# Side-chain swaps in a minibinder against a probable Rhodococcus chorismate mutase

Target, a probable chorismate mutase from Rhodococcus: MTVQLDSPGIDTQGTASAAEAELGTLFAQVQELDAQILDVIKRRAELAQRIGAVAKESGASREAQAEEMAVLDRFGELGADGNTLAMTLLRLGRTRRG

Starting 65-residue minibinder: PSELEKKMLKEFRELGKNGGSDKEFKKVLKKYMELMPPDDDEAWDIFLDGIEIFLKVREAVKKQQ

Co-folded model of the target and the binder:
């Protein structure tokens, strides 16, 4: 007569599968956020170009430039990385082929 | 770059080296926005280069302390 010993109540396959499922869900959530971020960045760049054109025609270019620089303040809560993001957004708002 | 643009880049770099505050930075920023031709995309890009130089130099100085 052999005595069966119960493993401590964990099915390693089930645990690994649950973790894989959670990771898949998290990756999907990140991918969705990436798509939203990309879309908003594109629309921001288009809007910045339109603002520049309207400001030039209406003589408000200096006011528009001052408002555009405020992005540095808005992204400052992310520290040095926020500065990098803000500068990237400013450059994307201009049409350049360098 | 123009003589004005070279002066601007030097001023931003020195401000970064001296650990310039955000208030001092905004003063220099306003100064050169008033001098910059608003419809010159190349001048604008060099202006952004100056801002980036300030931010990077100031950060580098902080790391050495």
């Amino acid at each position: 007569m052999t005595v069966q010993l119960d493993s401590p109540g964990i099915d390693t396959q089930g645990t690994a599968s649950a973790a894989e499922a959670e990771l898949g869900t998290l990756f999907a959530q990140v991918q969705e956020l990436d798509a939203q971020i990309l879309d908003v960045i594109k629309r921001r760049a288009e809007l910045a170009q339109r603002i520049g054109a309207v400001a030039k025609e209406s003589g408000a270019s200096r006011e528009a430039q001052a408002e555009e620089m405020a992005v540095l303040d808005r992204f400052g809560e992310l520290g040095a990385d926020g500065n990098t993001l803000a500068m990237t957004l400013l450059r994307l708002g201009r049409t350049r082929r360098g | 770059p123009s003589e004005l643009e070279k002066k601007m880049l030097k001023e931003f770099r020195e401000l970064g080296k001296n650990g310039g505050s955000d208030k001092e930075f905004k003063k220099v920023l306003k100064k050169y926005m008033e001098l910059m031709p608003p419809d010159d995309d190349e001048a604008w890009d060099i202006f952004l280069d100056g801002i980036e130089i300030f931010l990077k130099v100031r950060e580098a100085v902080k790391k050495q302390q």

The target site is helical, with hydrophobic Met69, Leu72 and Met87 among charged residues such as Arg62, Asp73, Arg91 and Arg94. The binder meets it with helices 2 and 3 and their connecting loop. All structures and binding outcomes here are predictions, untested by experiment.

Each binder mutant is made from, and compared with, the current lead, initially the starting design. Only swaps that raise computed binding carry forward.

## Lys26→His

What happens when histidine replaces this helix 2 lysine?

Result: Computed binding holds about level. The salt bridge to target Asp73 becomes a hydrogen bond, which appears to be an adequate substitute. The current lead keeps Lys26.

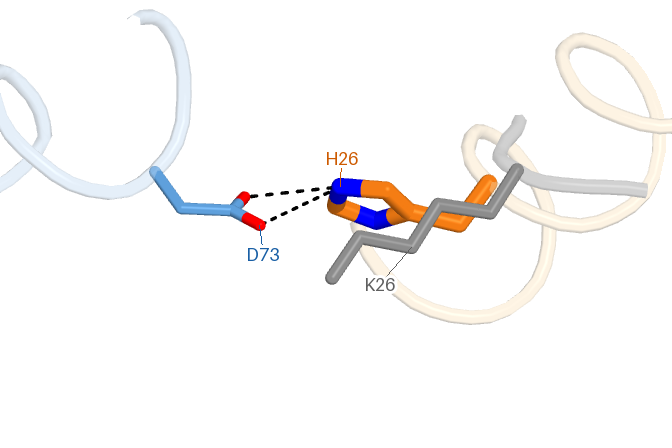
Lys26→His beside target Asp73, with the old side chain gray, the new one orange and the target blue. The close-ups each come from a single predicted structure, whose polar contacts are dashed; the text follows the consensus of the predictions, so the two can differ.

## Glu52→Leu

How does a hydrophobic residue fare in place of this helix 3 acid?

Result: Computed binding goes down. Glu52 forms a salt bridge with target Arg91, whereas leucine only grazes that arginine and target Met87. A charge pair is apparently given up for little packing.

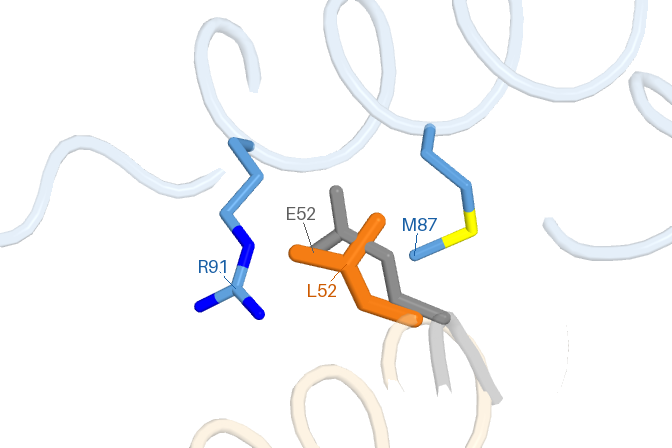
Glu52→Leu with target Met87 and Arg91.

## Phe25→Ile

What follows when this helix 2 ring becomes a branched chain?

Result: The swap lowers computed binding. Phe25 rests against target Leu72, while isoleucine finds no lasting target contact. Its shorter, beta-branched shape may fit this position less well.

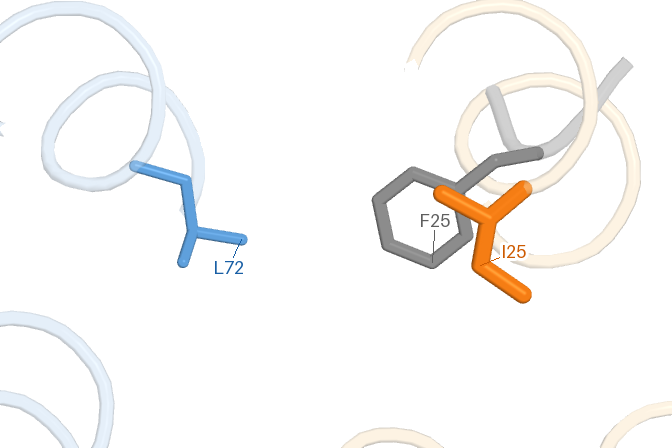
Phe25→Ile with target Leu72.

## Lys26→Asn/Met36→Thr/Asp41→Trp/Trp44→Gln

What do these swaps across helix 2, the loop and helix 3 do together?

Result: Computed binding falls. Asn26 loses the salt bridge to target Asp73, and Trp41 packs against target Arg94 instead of pairing with its charge. Gln44 hydrogen-bonds to target Gln65 and Arg94 but lacks tryptophan's packing on target Met69. Position 36 has no steady contact either way. The lost charge pairs and ring are plausible causes, though none is isolated.

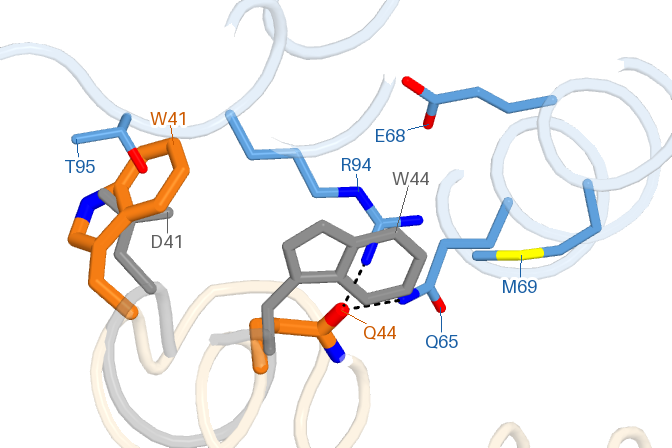
Trp44→Gln and Asp41→Trp with target Gln65, Met69 and Arg94.

## Asp39→Tyr

How does the loop respond to an aromatic residue?

Result: Computed binding drops. Asp39 lies against target Lys56; tyrosine instead meets target Gly52 and Ser61. Binder Phe47 and Ile51 gain packing on target Met69, so the contacts do not clearly explain the decline.

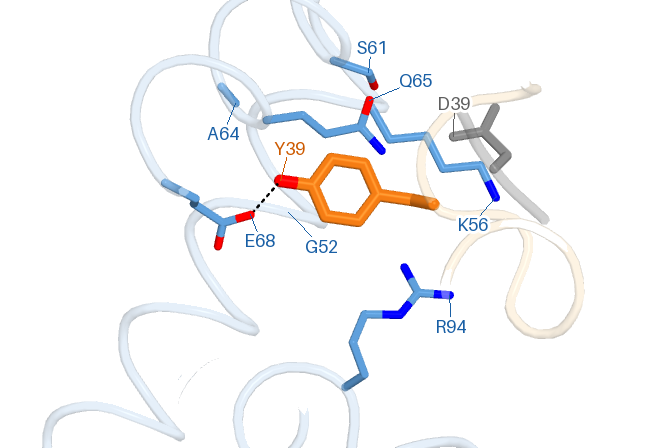
Asp39→Tyr with target Gly52, Lys56 and Ser61.

## Phe25→Met/Lys26→Arg/Ile51→Val/Glu59→Ile

What comes of changing both contact helices at once?

Result: This mutant's computed binding goes down. Arg26 keeps the salt bridge to target Asp73 and adds a hydrogen bond to the backbone of target Met69. However, Met25, Val51 and Ile59 only brush target Leu72, Met87 and Ala80, respectively, where their predecessors pack. Looser packing may outweigh the gains, but no single swap can be blamed.

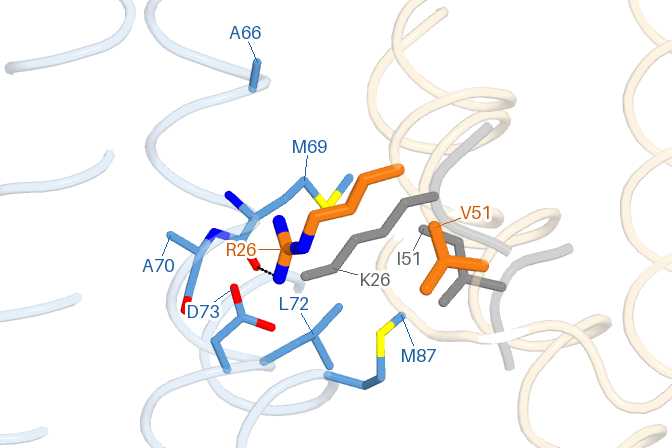
Lys26→Arg and Ile51→Val with target Met69, Leu72, Asp73 and Met87.

## Asp39→Glu

Does lengthening this loop acid matter?

Result: Computed binding is essentially unchanged. Glutamate keeps the contact with target Lys56 and also reaches target Ser61. Either acid seems acceptable, and Asp39 stays.

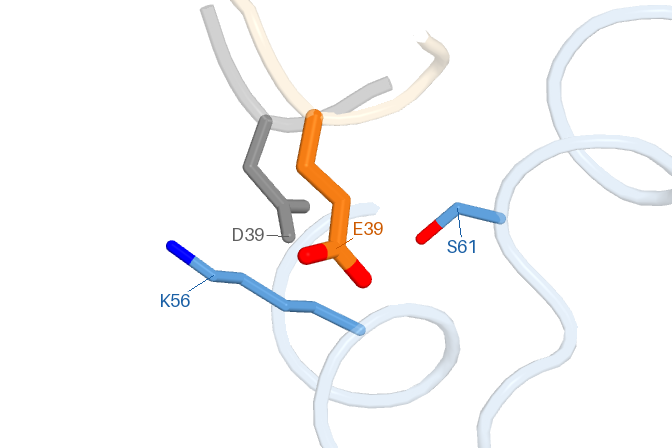
Asp39→Glu with target Lys56 and Ser61.

## Trp44→Tyr

What does exchanging aromatic rings on helix 3 do?

Result: Computed binding goes up, and this mutant becomes the current lead. Tyrosine preserves the packing on target Gln65, Met69 and Arg94 and adds a hydrogen bond to target Glu68. Target Arg94 also gains a backbone hydrogen bond with binder Asp41 and a salt bridge with binder Asp45. A ring tipped with a hydroxyl probably suits this partly hydrophobic, partly charged patch.

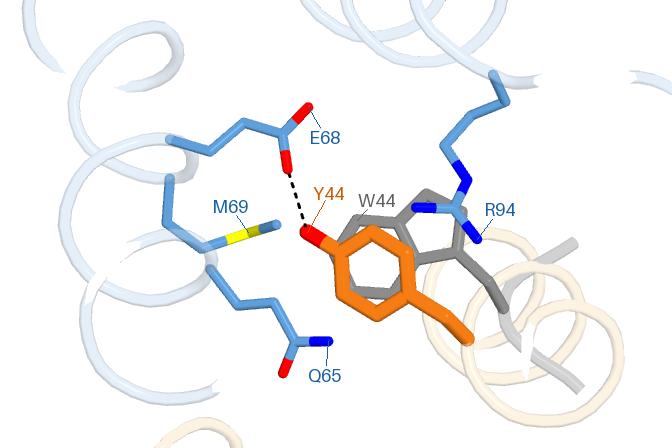
Trp44→Tyr with target Gln65, Glu68, Met69 and Arg94.

## Asp49→Trp

How does a bulky ring compare with this small helix 3 acid?

Result: It brings computed binding down. The salt bridge to target Arg91 disappears, and tryptophan scarcely meets the arginine, likely leaving nothing to replace the polar interaction.

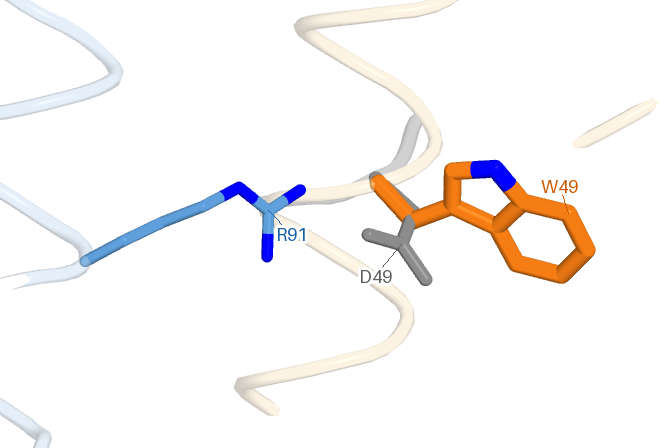
Asp49→Trp with target Arg91.

## Lys7→Glu/Leu29→Ala/Lys30→Leu/Lys56→Glu

What is the effect of replacing three binder lysines and shortening a leucine?

Result: Computed binding declines. Of these residues, only Leu29 on helix 2 steadily touches the target, at Met69, and alanine loses that contact. This is a likely cause, though the binder's more negative charge could also contribute.

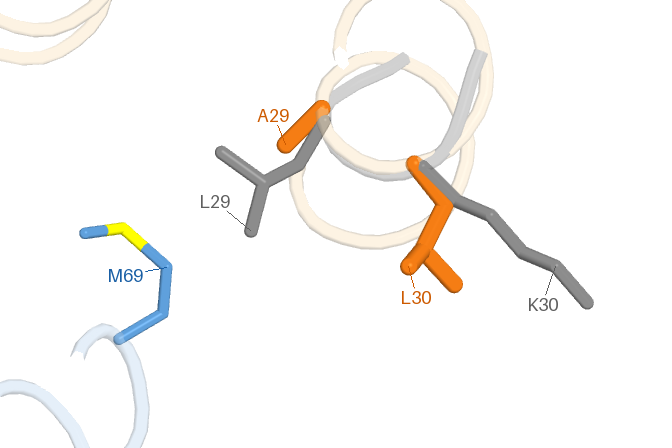
Leu29→Ala and Lys30→Leu with target Met69.

## Glu5→Asp

Does a shorter acid on helix 1 make a difference?

Result: Computed binding stays about the same. Neither residue has a stable target contact, which fits the outcome. Glu5 remains.

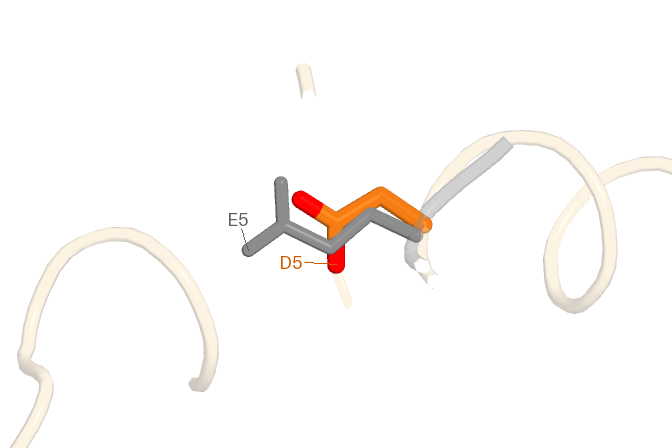
Glu5→Asp, with no target residue near enough to draw.

## Asp41→Glu

What happens with a longer acid early in helix 3?

Result: There is little change in computed binding. Glutamate retains the backbone hydrogen bond with target Arg94 but loses the salt bridge. Binder Asp45 also pairs with that arginine, perhaps cushioning the loss. Asp41 is kept.

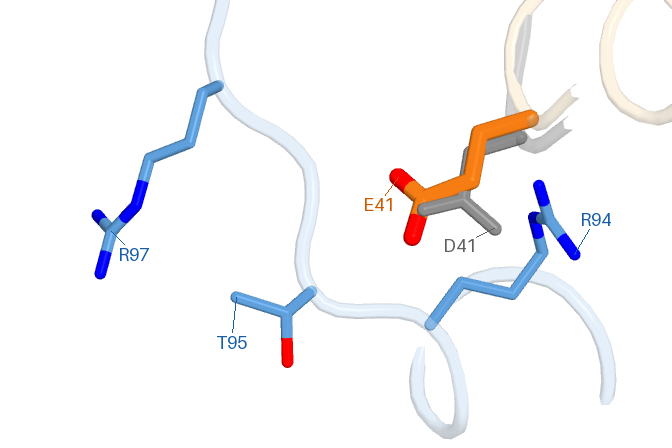
Asp41→Glu with target Arg94, Thr95 and Arg97.

## Asp49→Asn

What if position 49 keeps its size but loses its charge?

Result: Computed binding hardly moves. A hydrogen bond replaces the salt bridge to target Arg91. Set beside the tryptophan mutant, this suggests that a polar contact matters more here than a full charge. Asp49 stays.

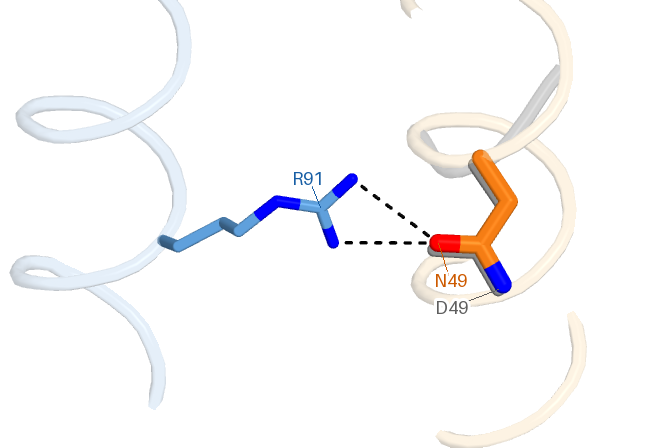
Asp49→Asn with target Arg91.

## Glu52→Trp

How does a large aromatic side chain fare at position 52?

Result: Computed binding goes down. Tryptophan settles against target Thr84 and Met87 but gives up the salt bridge to target Arg91. Both hydrophobic replacements lose that pairing, suggesting it is worth more than their packing.

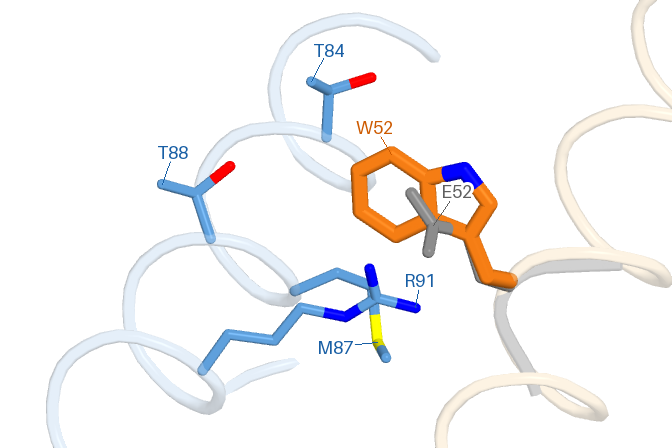
Glu52→Trp with target Thr84, Met87, Thr88 and Arg91.

## Leu55→Phe

What follows from enlarging this hydrophobic residue on helix 3?

Result: Computed binding rises, and Phe55 joins Tyr44 in the current lead. The ring keeps leucine's contacts with target Asn83 and Met87 and extends to target Leu72, while binder Phe47 gains packing on target Met69. Fuller coverage of the hydrophobic patch probably outweighs contacts lost elsewhere, with target Gln65 and Lys56.

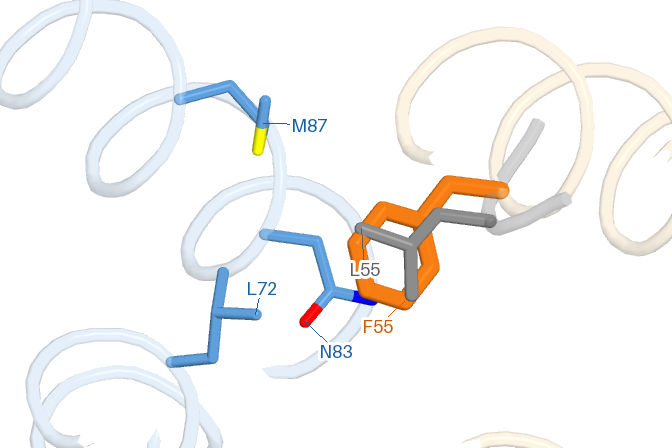
Leu55→Phe with target Leu72, Asn83 and Met87.

## Pro1→Met/Phe25→Leu/Met33→Leu/Lys62→Arg

How do two leucines on helix 2 combine with swaps near the binder's ends?

Result: Together they send computed binding up, and all four enter the current lead. Leu33 keeps the backbone hydrogen bond to target Arg62 and the packing on target Ala66, and adds target Gln65. Leu25 loses contact with target Leu72, which binder Phe55 now covers. Binder positions 1 and 62 have no steady target contact before or after. Leu33 may contribute, but its effect is not isolated.

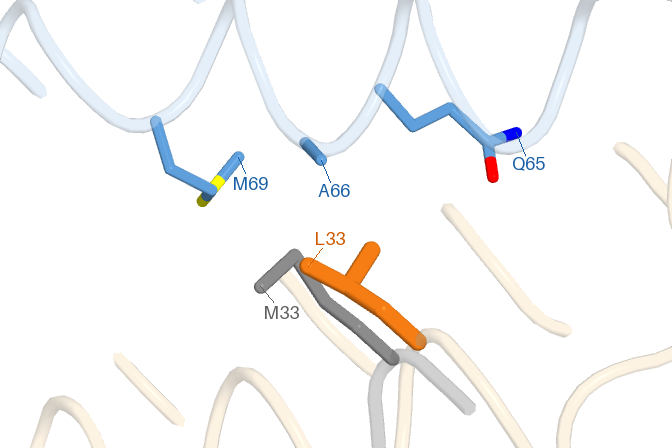
Met33→Leu with target Gln65, Ala66 and Met69.

## Phe47→Val

What does a smaller hydrophobic residue do at this helix 3 position?

Result: Computed binding goes down sharply. Phe47 presses against target Met69, which valine hardly reaches. Binder Leu48 and Ile51 pick up contacts with that methionine, while binder Leu33 loses target Ala66. The size of the drop suggests that the ring may also brace the binder's helices.

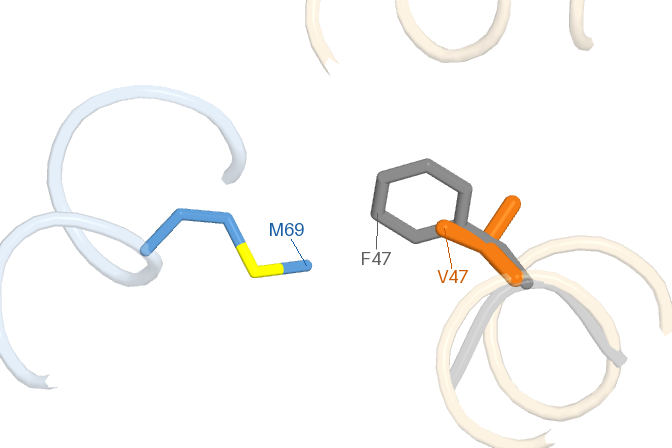
Phe47→Val with target Met69.

## Leu48→Ile

Does moving a side-chain branch on helix 3 matter?

Result: Computed binding remains roughly level. Leucine packs against target Met87 and Arg91, isoleucine against target Arg91 and Arg94, apparently an even trade. Leu48 is retained.

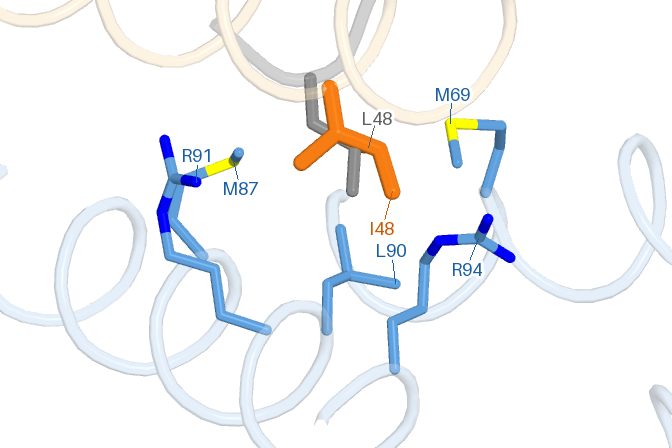
Leu48→Ile with target Met87, Arg91 and Arg94.

## The final design and what the target wants

The best design carries Pro1→Met/Phe25→Leu/Met33→Leu/Trp44→Tyr/Leu55→Phe/Lys62→Arg. Its computed binding is far above that of the starting design, and its interface is predicted with confidence.

Final sequence: MSELEKKMLKEFRELGKNGGSDKELKKVLKKYLELMPPDDDEAYDIFLDGIEIFFKVREAVRKQQ

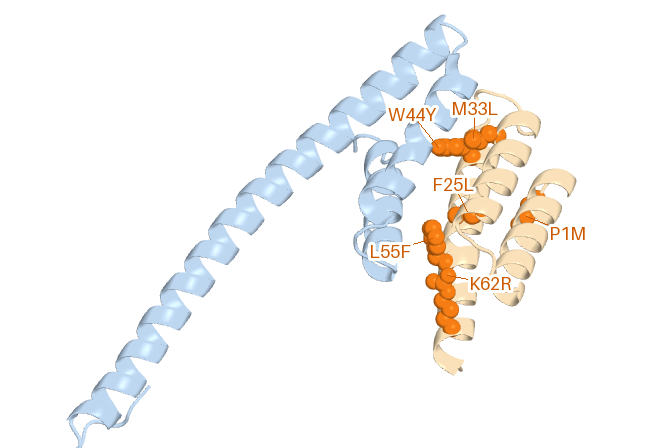
The final complex, with the target pale blue, the binder pale orange and side chains that differ from the start as orange spheres.

The predictions favor hydrophobic cover over target Met69, Leu72 and Met87, supplied by binder Phe47 and Phe55 alongside aliphatic residues at 29, 48 and 51. At binder position 44 they favor tyrosine, which both packs and hydrogen-bonds to target Glu68.

Around this core, they favor polar partners for the target's charges: binder Glu52 and a small polar residue at 49 for Arg91, acids at 41 and 45 for Arg94, and lysine or histidine at 26 for Asp73. They disfavor hydrophobic replacements at binder positions 49 and 52, tyrosine at 39, isoleucine at 25 and, most strongly, shrinking Phe47 to valine.